Side-chain replacements in a nanobody against a MerR family regulator

The target is a MerR family transcriptional regulator from Bacillota, possibly just one domain of the full protein. The binding site lies on helices and combines greasy side chains with acidic ones. The binder is a nanobody of 123 residues.

Target sequence: MVKVGEFSRKSGLSIDTVRYYEKLGLLKPDRSRSRVKNYSEADLEQVKIIIALKKFNLSLQDIQKMFELDRRYDDKNITEAEKFDVITELKFILDKAYAEVLTTENQIKITKAKLEKSINKVNKSLENGGKLI

Starting nanobody: QVQLQESGGGLVQAGGSLRLSCTASGRLLFIMAMGWFRQAPGKDREFVAAISLTSDSKDNAGSVKGRFTISRDNAKNTVYLQMNSLKPEDTAVYYCAAGLSSYNTRSPDNAYWGQGTQVTVSS

Backbone model:
Amino acid sequence: MVKVGEFSRKSGLSIDTVRYYEKLGLLKPDRSRSRVKNYSEADLEQVKIIIALKKFNLSLQDIQKMFELDRRYDDKNITEAEKFDVITELKFILDKAYAEVLTTENQIKITKAKLEKSINKVNKSLENGGKLI
Amino acid sequence: QVQLQESGGGLVQAGGSLRLSCTASGRLLFIMAMGWFRQAPGKDREFVAAISLTSDSKDNAGSVKGRFTISRDNAKNTVYLQMNSLKPEDTAVYYCAAGLSSYNTRSPDNAYWGQGTQVTVSS
Repeated sequence: MVKVGEFSRKSGLSIDTVRYYEKLGLLKPDRSRSRVKNYSEADLEQVKIIIALKKFNLSLQDIQKMFELDRRYDDKNITEAEKFDVITELKFILDKAYAEVLTTENQIKITKAKLEKSINKVNKSLENGGKLI
Repeated sequence: QVQLQESGGGLVQAGGSLRLSCTASGRLLFIMAMGWFRQAPGKDREFVAAISLTSDSKDNAGSVKGRFTISRDNAKNTVYLQMNSLKPEDTAVYYCAAGLSSYNTRSPDNAYWGQGTQVTVSS
């Protein structure tokens, strides 16, 4: 158990980011023993998962939903029908993120091609004493 | 917390077969890969096999390729290591591992580990 300053250093998150995740319910520090917030190894694990999911281009709102889905899936009383529903909703979140990644990839390809054309024009200008041709 | 429970280890004669099982609990939607490592006495822990849970990609160490097969049963949250044509040099403690990285199954960074199961292959 550590206080927010050490947790910030261990997690790589700023103190402001730690507080923001607490506001969103993504972190739930222990206050049962004192007024001071204490962070556990489980809280550090939670941050590692959040960081990994953000690399998949997931919003914090989608990450919140994924943690809700995880809690439902881990329920020892979950039915097979409920498991199917959880996985279906997870698929929807991931499909949306993947479609956004594909859109971004296409925009990067277009921007790269436009830059290549502009650089070629500038290079020809430099070969011609700085005059545009 | 992710917890991993291995089973299926034991004593077997050279040329024999064993199937190891590893059942995961906790954080199941965030586990992207599972695999097996082993450690013989006096040696470093080494990679054996891994399976991606997102793409069904598999990877085996060269020393066990063709003899060991990794598989999974998503309904049981379980991965299996089918070990055929066992040799005395396969004797080790076999550890189940799970992690968030399907692309780096050979590295234990951020991996969750089981307690291990002993496999002993007699000559």

Residues are numbered sequentially along each chain, without an antibody numbering scheme. At the start, the nanobody's CDR1 loop sets Arg27, Leu28, Leu29 and Phe30 against target residues that include Ile49, Leu53, Met66, Phe67, Asp70 and Tyr73. Its CDR3 loop adds Leu100, against the target's Ile49 and Ala52, and Tyr112, against the target's Glu45.

Every structure and effect here is computed, with effects drawn from comparisons of predicted interfaces, and nothing is measured. Each variant is built from and compared with the incumbent, the best design so far.

1. Which direction does predicted binding move with Y112K? Downward. Tyr112 in CDR3 lies against the target's Glu45 and hydrogen bonds to it, whereas the lysine variant cannot be placed reliably. Lysine could in principle pair with glutamate, but a flexible, charged chain is probably a poor substitute for the ring's broad surface. The starting design remains the incumbent.

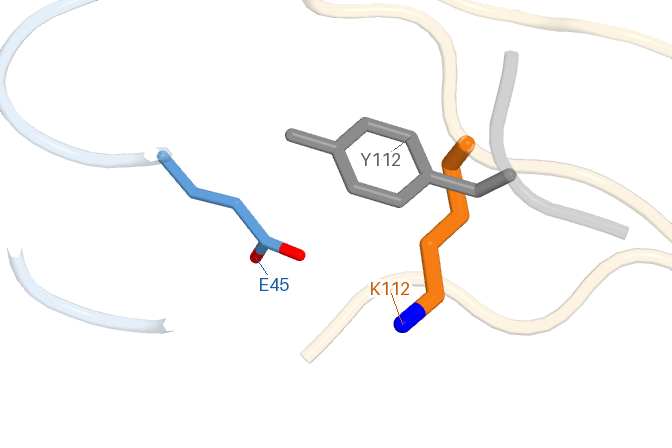
Y112K beside the target's Glu45, with the old side chain in gray, the new one in orange and target residues in blue. In every panel, a dashed line is a polar contact in that particular model; the discussion ignores those that don't recur across predictions.

2. Does L29D damage modelled binding to the target? It does; binding is predicted to suffer. Leu29 in CDR1 rests against the target's Leu69, Asp70 and Tyr73, and with aspartate no dependable arrangement emerges. The likely trouble is that a nonpolar contact gives way to a negative charge beside an acidic target residue. Leu29 stays.

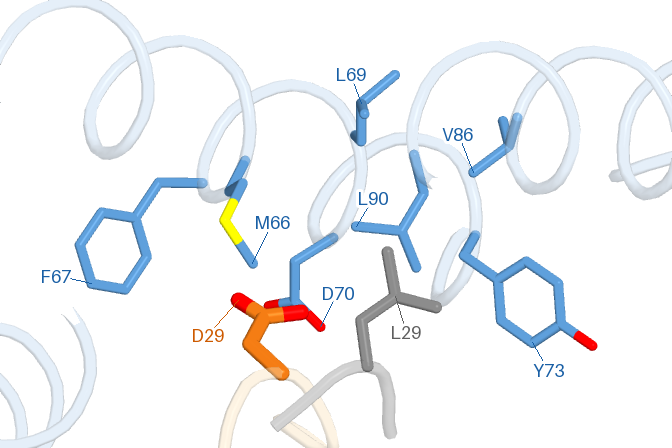
L29D laid onto the earlier pose, among target residues including Leu69, Asp70 and Tyr73.

3. How would you describe the predicted impact of L28T/F30Y/N104D/N110Y on binding? Negative, most likely. In the incumbent, Leu28 leans on the target's Tyr73 and hydrogen bonds through its backbone to Asp70, while Phe30 nestles among the target's Ile49, Leu53, Met66, Phe67 and Asp70. In CDR3, Asn104 has no lasting contact and Asn110 only grazes the target's Lys48. The variant's position is uncertain. A hydroxyl in Phe30's greasy surroundings is a plausible cost, but no single replacement can be blamed. None is kept.

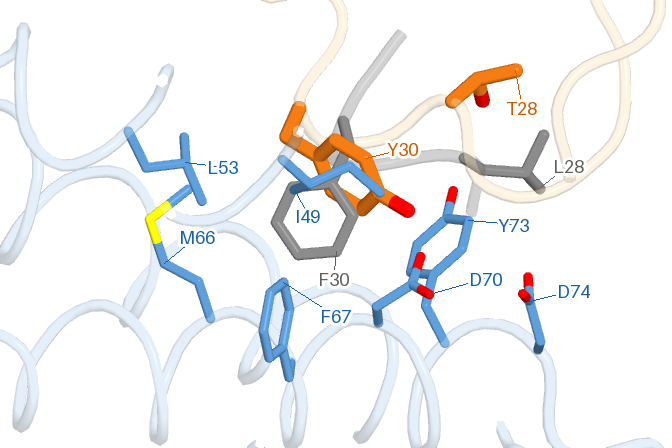
F30Y and L28T with target residues including Ile49, Leu53, Phe67, Asp70 and Tyr73.

4. Is N110D likely to be harmful to binding? No, it is predicted to be about neutral. The nanobody's Asn110 merely brushes the target's Lys48, and aspartate makes no persistent contact, so the salt bridge one might imagine does not appear. A swap of similar shapes at the rim seems to matter little. The incumbent stands.

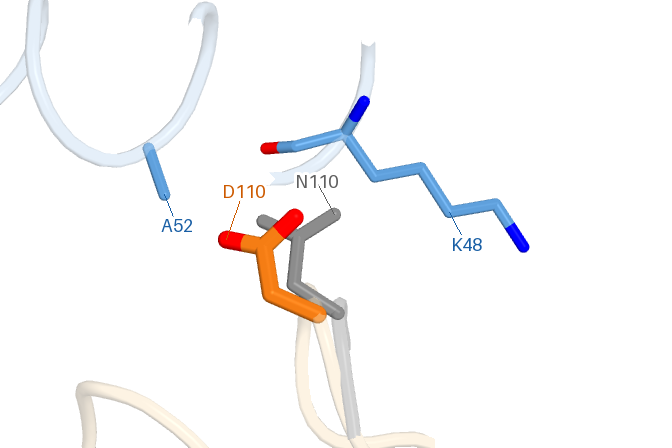
N110D near the target's Lys48 and Ala52, with the old binder laid onto the new pose.

5. What consequence does G26R have for binding? Predicted binding becomes stronger. Gly26 in CDR1 hardly reaches the target's Asp74, but arginine forms salt bridges with both Asp70 and Asp74. Its long, positive side chain suits these acids, which sit a helical turn apart, and this probably explains the gain. The pose also shifts. The nanobody's Arg27 gives up its salt bridge to Asp70 and its contacts with Gln46 and Ile49. Leu28 now meets the target's Ile49, and Leu29 gains contact with Ile87 and a backbone hydrogen bond to Asp70. This variant becomes the incumbent.

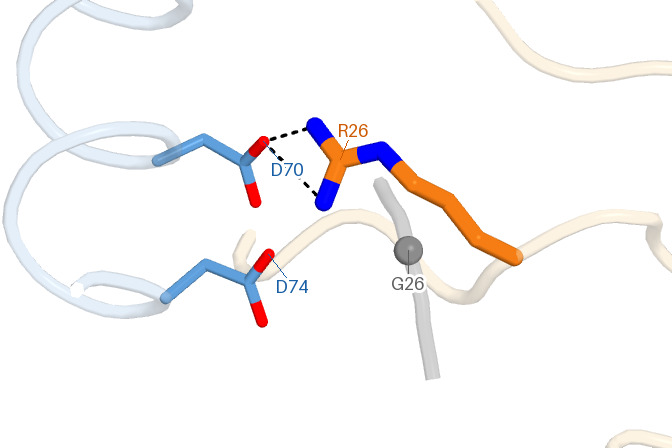
G26R with the target's Asp70 and Asp74.

6. What does R26D/L28I/L100V/N110D do to predicted affinity? It lowers it sharply. The incumbent has Arg26 paired with the target's Asp70 and Asp74, Leu28 against Ile49 and Phe67, Leu100 against Leu53 and Phe56, and Asn110 against Phe56. The variant yields no trustworthy complex. Turning attraction to the aspartates into repulsion is an obvious suspect, though the other replacements may contribute. All are discarded.

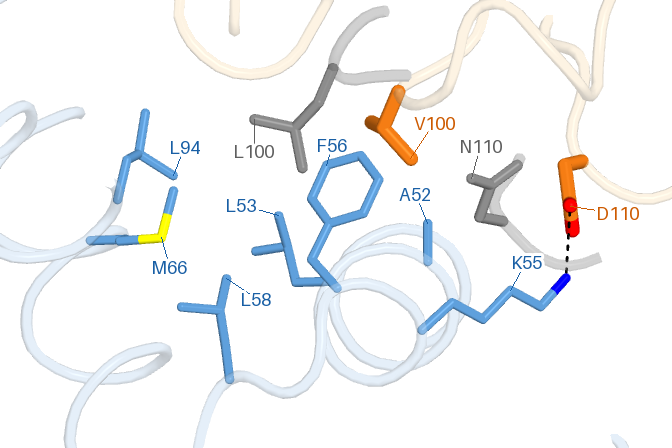
L100V and N110D with target residues including Ala52, Leu53, Lys55 and Phe56.

7. Which way does modelled binding move with L100W? Steeply downward. Leu100 in CDR3 fits against the target's Leu53 and Phe56, and with tryptophan the nanobody finds no convincing position. Both side chains are hydrophobic, so the problem is probably the bulk and rigidity of the double ring. Leucine is retained.

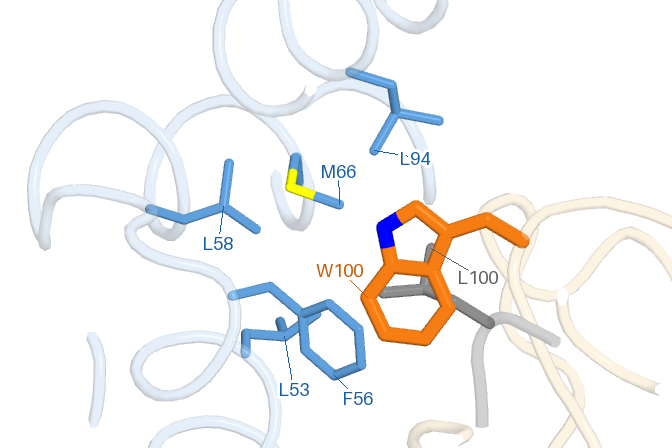
L100W near target residues including Leu53, Phe56 and Leu58.

8. Does L29W/L100V/S101P/N110D damage predicted binding? It does, and severely. Beforehand, the nanobody's Leu29 contacts the target's Asp70, Tyr73, Ile87 and Leu90. Leu100 meets Leu53 and Phe56, Asn110 also meets Phe56, and Ser101 just skims it. Afterward, the docking is too uncertain to read. The variant enlarges one leucine, shortens another and constrains CDR3 with proline, and these effects cannot be separated. The incumbent is unchanged.

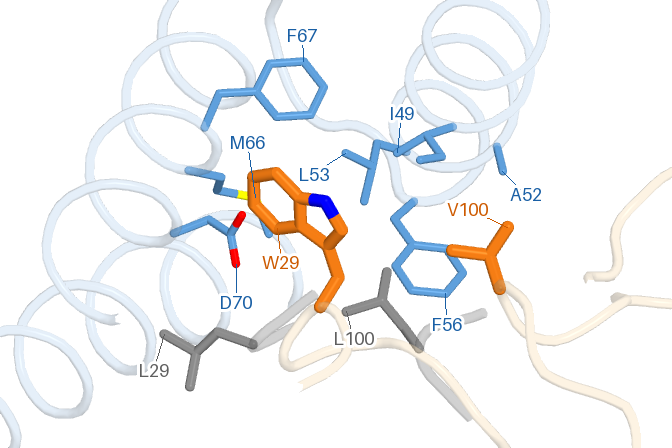
L29W and L100V with target residues including Leu53, Phe56, Met66 and Asp70.

9. How would you describe the expected impact of F30V on binding? Strongly negative, most likely. The nanobody's Phe30 occupies a hydrophobic pocket lined by the target's Leu53, Met66, Phe67 and Leu90. With valine, no reliable binding geometry remains. Valine is nonpolar but presumably too short to fill the space. Phe30 stays.

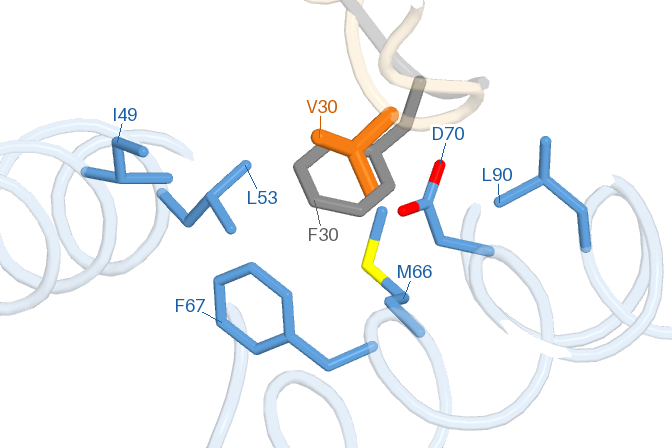
F30V among target residues including Leu53, Met66, Phe67 and Leu90.

10. Is F30N likely to be harmful to binding? Yes, it is predicted to be very harmful. The ring again leaves the target's Leu53, Met66, Phe67 and Leu90, and again the complex is poorly defined. Asparagine is both smaller and polar, and these side chains offer its amide little to hydrogen bond with, which may compound the lost packing. It is not kept.

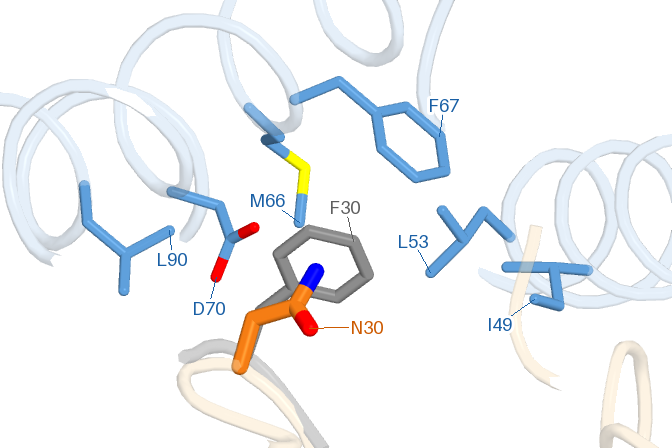
F30N laid onto the earlier pose, with target residues including Leu53, Met66, Phe67 and Leu90.

11. What consequence does L28T/S101D/A111E/Y112F have for binding? It becomes stronger in the prediction. The pose shifts, and position 28 trades leucine's contacts with the target's Ile49 and Phe67 for a threonine hydrogen bond to Asp70. Asp101 has no steady partner, where serine grazed the target's Phe56. Ala111 only brushed the target's Ala52, but the longer Glu111 lies along Lys48, Ile49 and Ala52. The ring at 112 moves from the target's Lys48 and Ile49 to Glu45 and Ile49.

Elsewhere, the backbone of framework residue Val2 hydrogen bonds to the target's Glu45, and Phe30 regains Ile49. Against that, Leu29 loses the target's Ile87, both Leu29 and Phe30 lose Leu90, and Arg27 approaches the like-charged Lys83 of the target. The new hydrogen bonds and packing plausibly outweigh these costs, but the credit belongs to the set. All four replacements enter the incumbent.

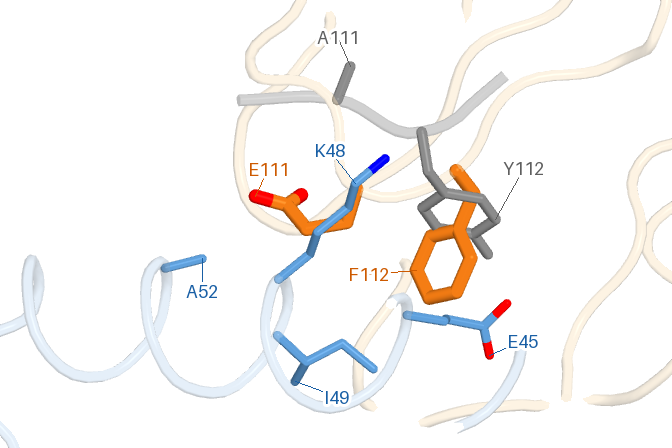
Y112F and A111E with the target's Glu45, Lys48, Ile49 and Ala52, the old binder laid onto the new pose.

12. What does R27Y do to the nanobody's computed affinity? It lowers it. Arg27 rests on the target's Tyr73, close to Lys83. Tyrosine removes that positive charge, lies against the target's Ile49 and Phe67, and makes backbone hydrogen bonds to Asp70 and Asp74. Its neighbors rearrange, however. Arg26 loses its salt bridge to Asp70, Thr28 exchanges its side-chain bond to Asp70 for a backbone one and a bond to Asp74, and Leu100 slides from the target's Leu53 to Ile49. The new contacts apparently fail to repay those lost. Arg27 stays.

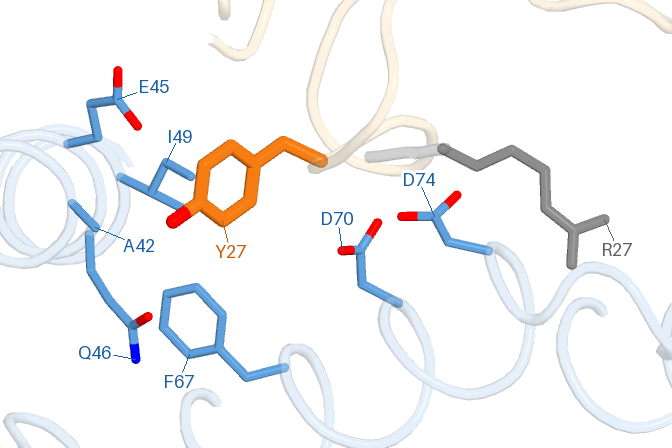
R27Y with target residues including Ile49, Phe67, Asp70 and Asp74, the old binder laid onto the new pose.

13. Which direction does predicted binding move with T28N? Far downward. The nanobody's Thr28 hydrogen bonds to the target's Asp70, which asparagine only grazes. Arg27 is no longer close to the target's Lys83, but this brings no rescue. Polarity alone seems insufficient, and threonine's compact shape probably holds its hydroxyl where the acid can accept a bond. Thr28 is retained.

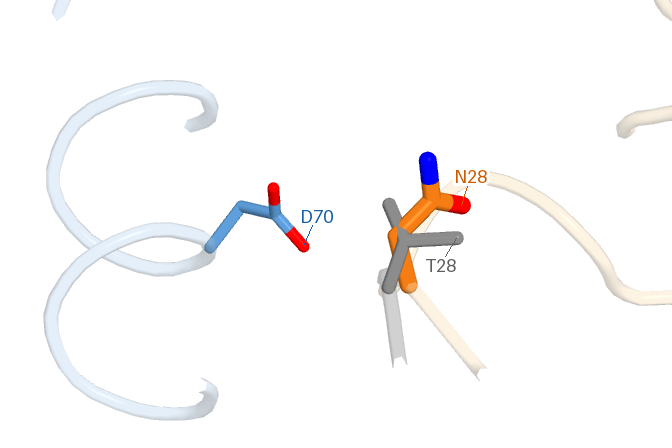
T28N beside the target's Asp70.

14. Does F30W damage modelled binding? It does; predicted binding suffers badly. The nanobody's Phe30 is surrounded by the target's Ile49, Leu53, Met66, Phe67 and Asp70, and the tryptophan variant has no credible placement. Taken with valine and asparagine, this suggests a pocket closely matched to a phenyl ring, where larger is no better than smaller. The incumbent holds.

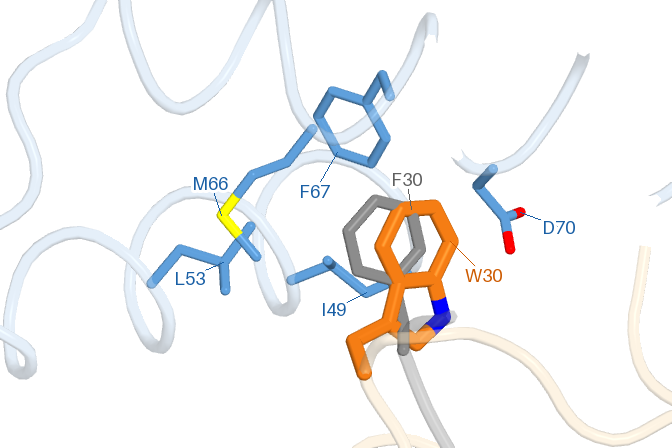
F30W among the target's Ile49, Leu53, Met66, Phe67 and Asp70.

15. How would you describe the predicted impact of L100V on binding? Negative, most likely. The nanobody's Leu100 spans the target's Ala52, Leu53 and Phe56, whereas valine reaches only Ala52. Arg27 again leaves the vicinity of the target's Lys83, without a net benefit. Since tryptophan also fares poorly, this patch appears to need leucine's reach without much extra bulk. Leu100 stays.

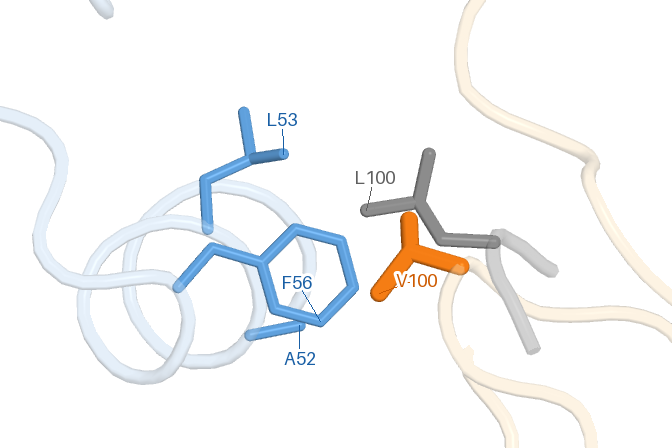
L100V with the target's Ala52, Leu53 and Phe56.

16. Is L29Y likely to be harmful to binding? Yes, the predicted loss is large. The nanobody's Leu29 sits against the target's Leu69, Asp70 and Tyr73, with a backbone hydrogen bond to Asp70. Tyrosine instead contacts Met66, Asp70 and Leu90 and hydrogen bonds to the backbone of Met66. The contacts with Leu69 and Tyr73 disappear, as do the backbone bond to Asp70, Val2's bond to the target's Glu45 and Arg27's closeness to Lys83. The larger ring probably unseats the loop, so leucine is kept.

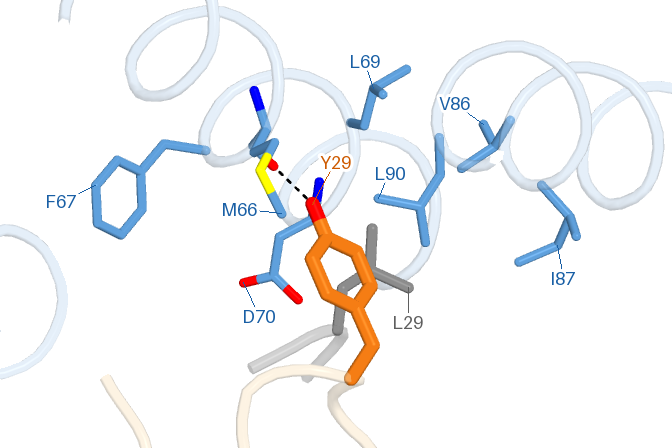
L29Y among target residues including Met66, Leu69, Asp70 and Leu90.

17. What consequence does N110Y have for binding? Predicted binding becomes stronger. Neither asparagine nor tyrosine at this CDR3 position makes a steady contact with the target in the current pose, so the contacts do not explain the gain. The same replacement appears in the poorer variant 3, a reminder that a combination says little about each member. Tyr110 joins the incumbent.

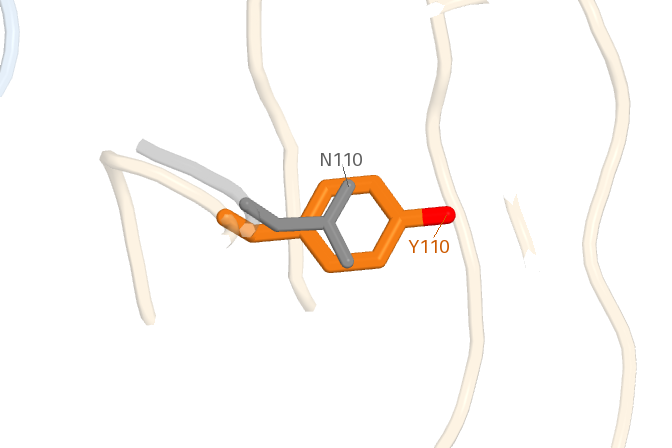
N110Y, with no target residue close enough to be drawn.

The best design overall is variant 17, which carries G26R/L28T/S101D/N110Y/A111E/Y112F. Its interface is modelled with confidence, and it is predicted to bind far better than the starting nanobody.

Final nanobody: QVQLQESGGGLVQAGGSLRLSCTASRRTLFIMAMGWFRQAPGKDREFVAAISLTSDSKDNAGSVKGRFTISRDNAKNTVYLQMNSLKPEDTAVYYCAAGLDSYNTRSPDYEFWGQGTQVTVSS

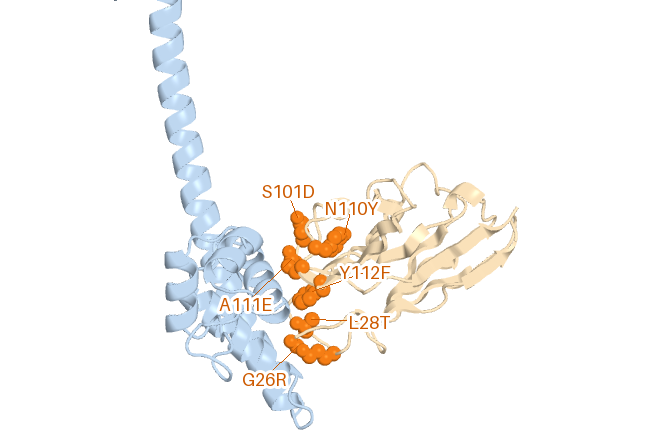
The whole final complex, with the target in pale blue, the binder in pale orange and side chains that differ from the start as orange spheres.

The predictions favor a binder with closely fitted hydrophobic side chains. Phe30 fills the pocket formed by the target's Ile49, Leu53, Met66 and Phe67. Leu29 lies against the target's Leu69 and Tyr73, and Leu100 covers Ala52, Leu53 and Phe56. Beside these, the target's acids favor a positive charge and well-placed donors: Arg26 pairs with Asp70 and Asp74, while Thr28's hydroxyl and Leu29's backbone bond to Asp70.

At the other edge, the favored design has the ring of Phe112 against the target's Glu45 and Ile49, Glu111 along Lys48 and Ala52, and Val2's backbone bonded to Glu45, though these contacts arise from a joint change. Tyr110 is favored for reasons that remain unclear.

The predictions argue against shrinking or enlarging binder residues 30 and 100, placing an acid or a large ring at 29, or using asparagine at 28 or lysine at 112. They also discourage replacements that gain contacts of their own while disturbing the bonds around the target's Asp70, as tyrosine at 27 does.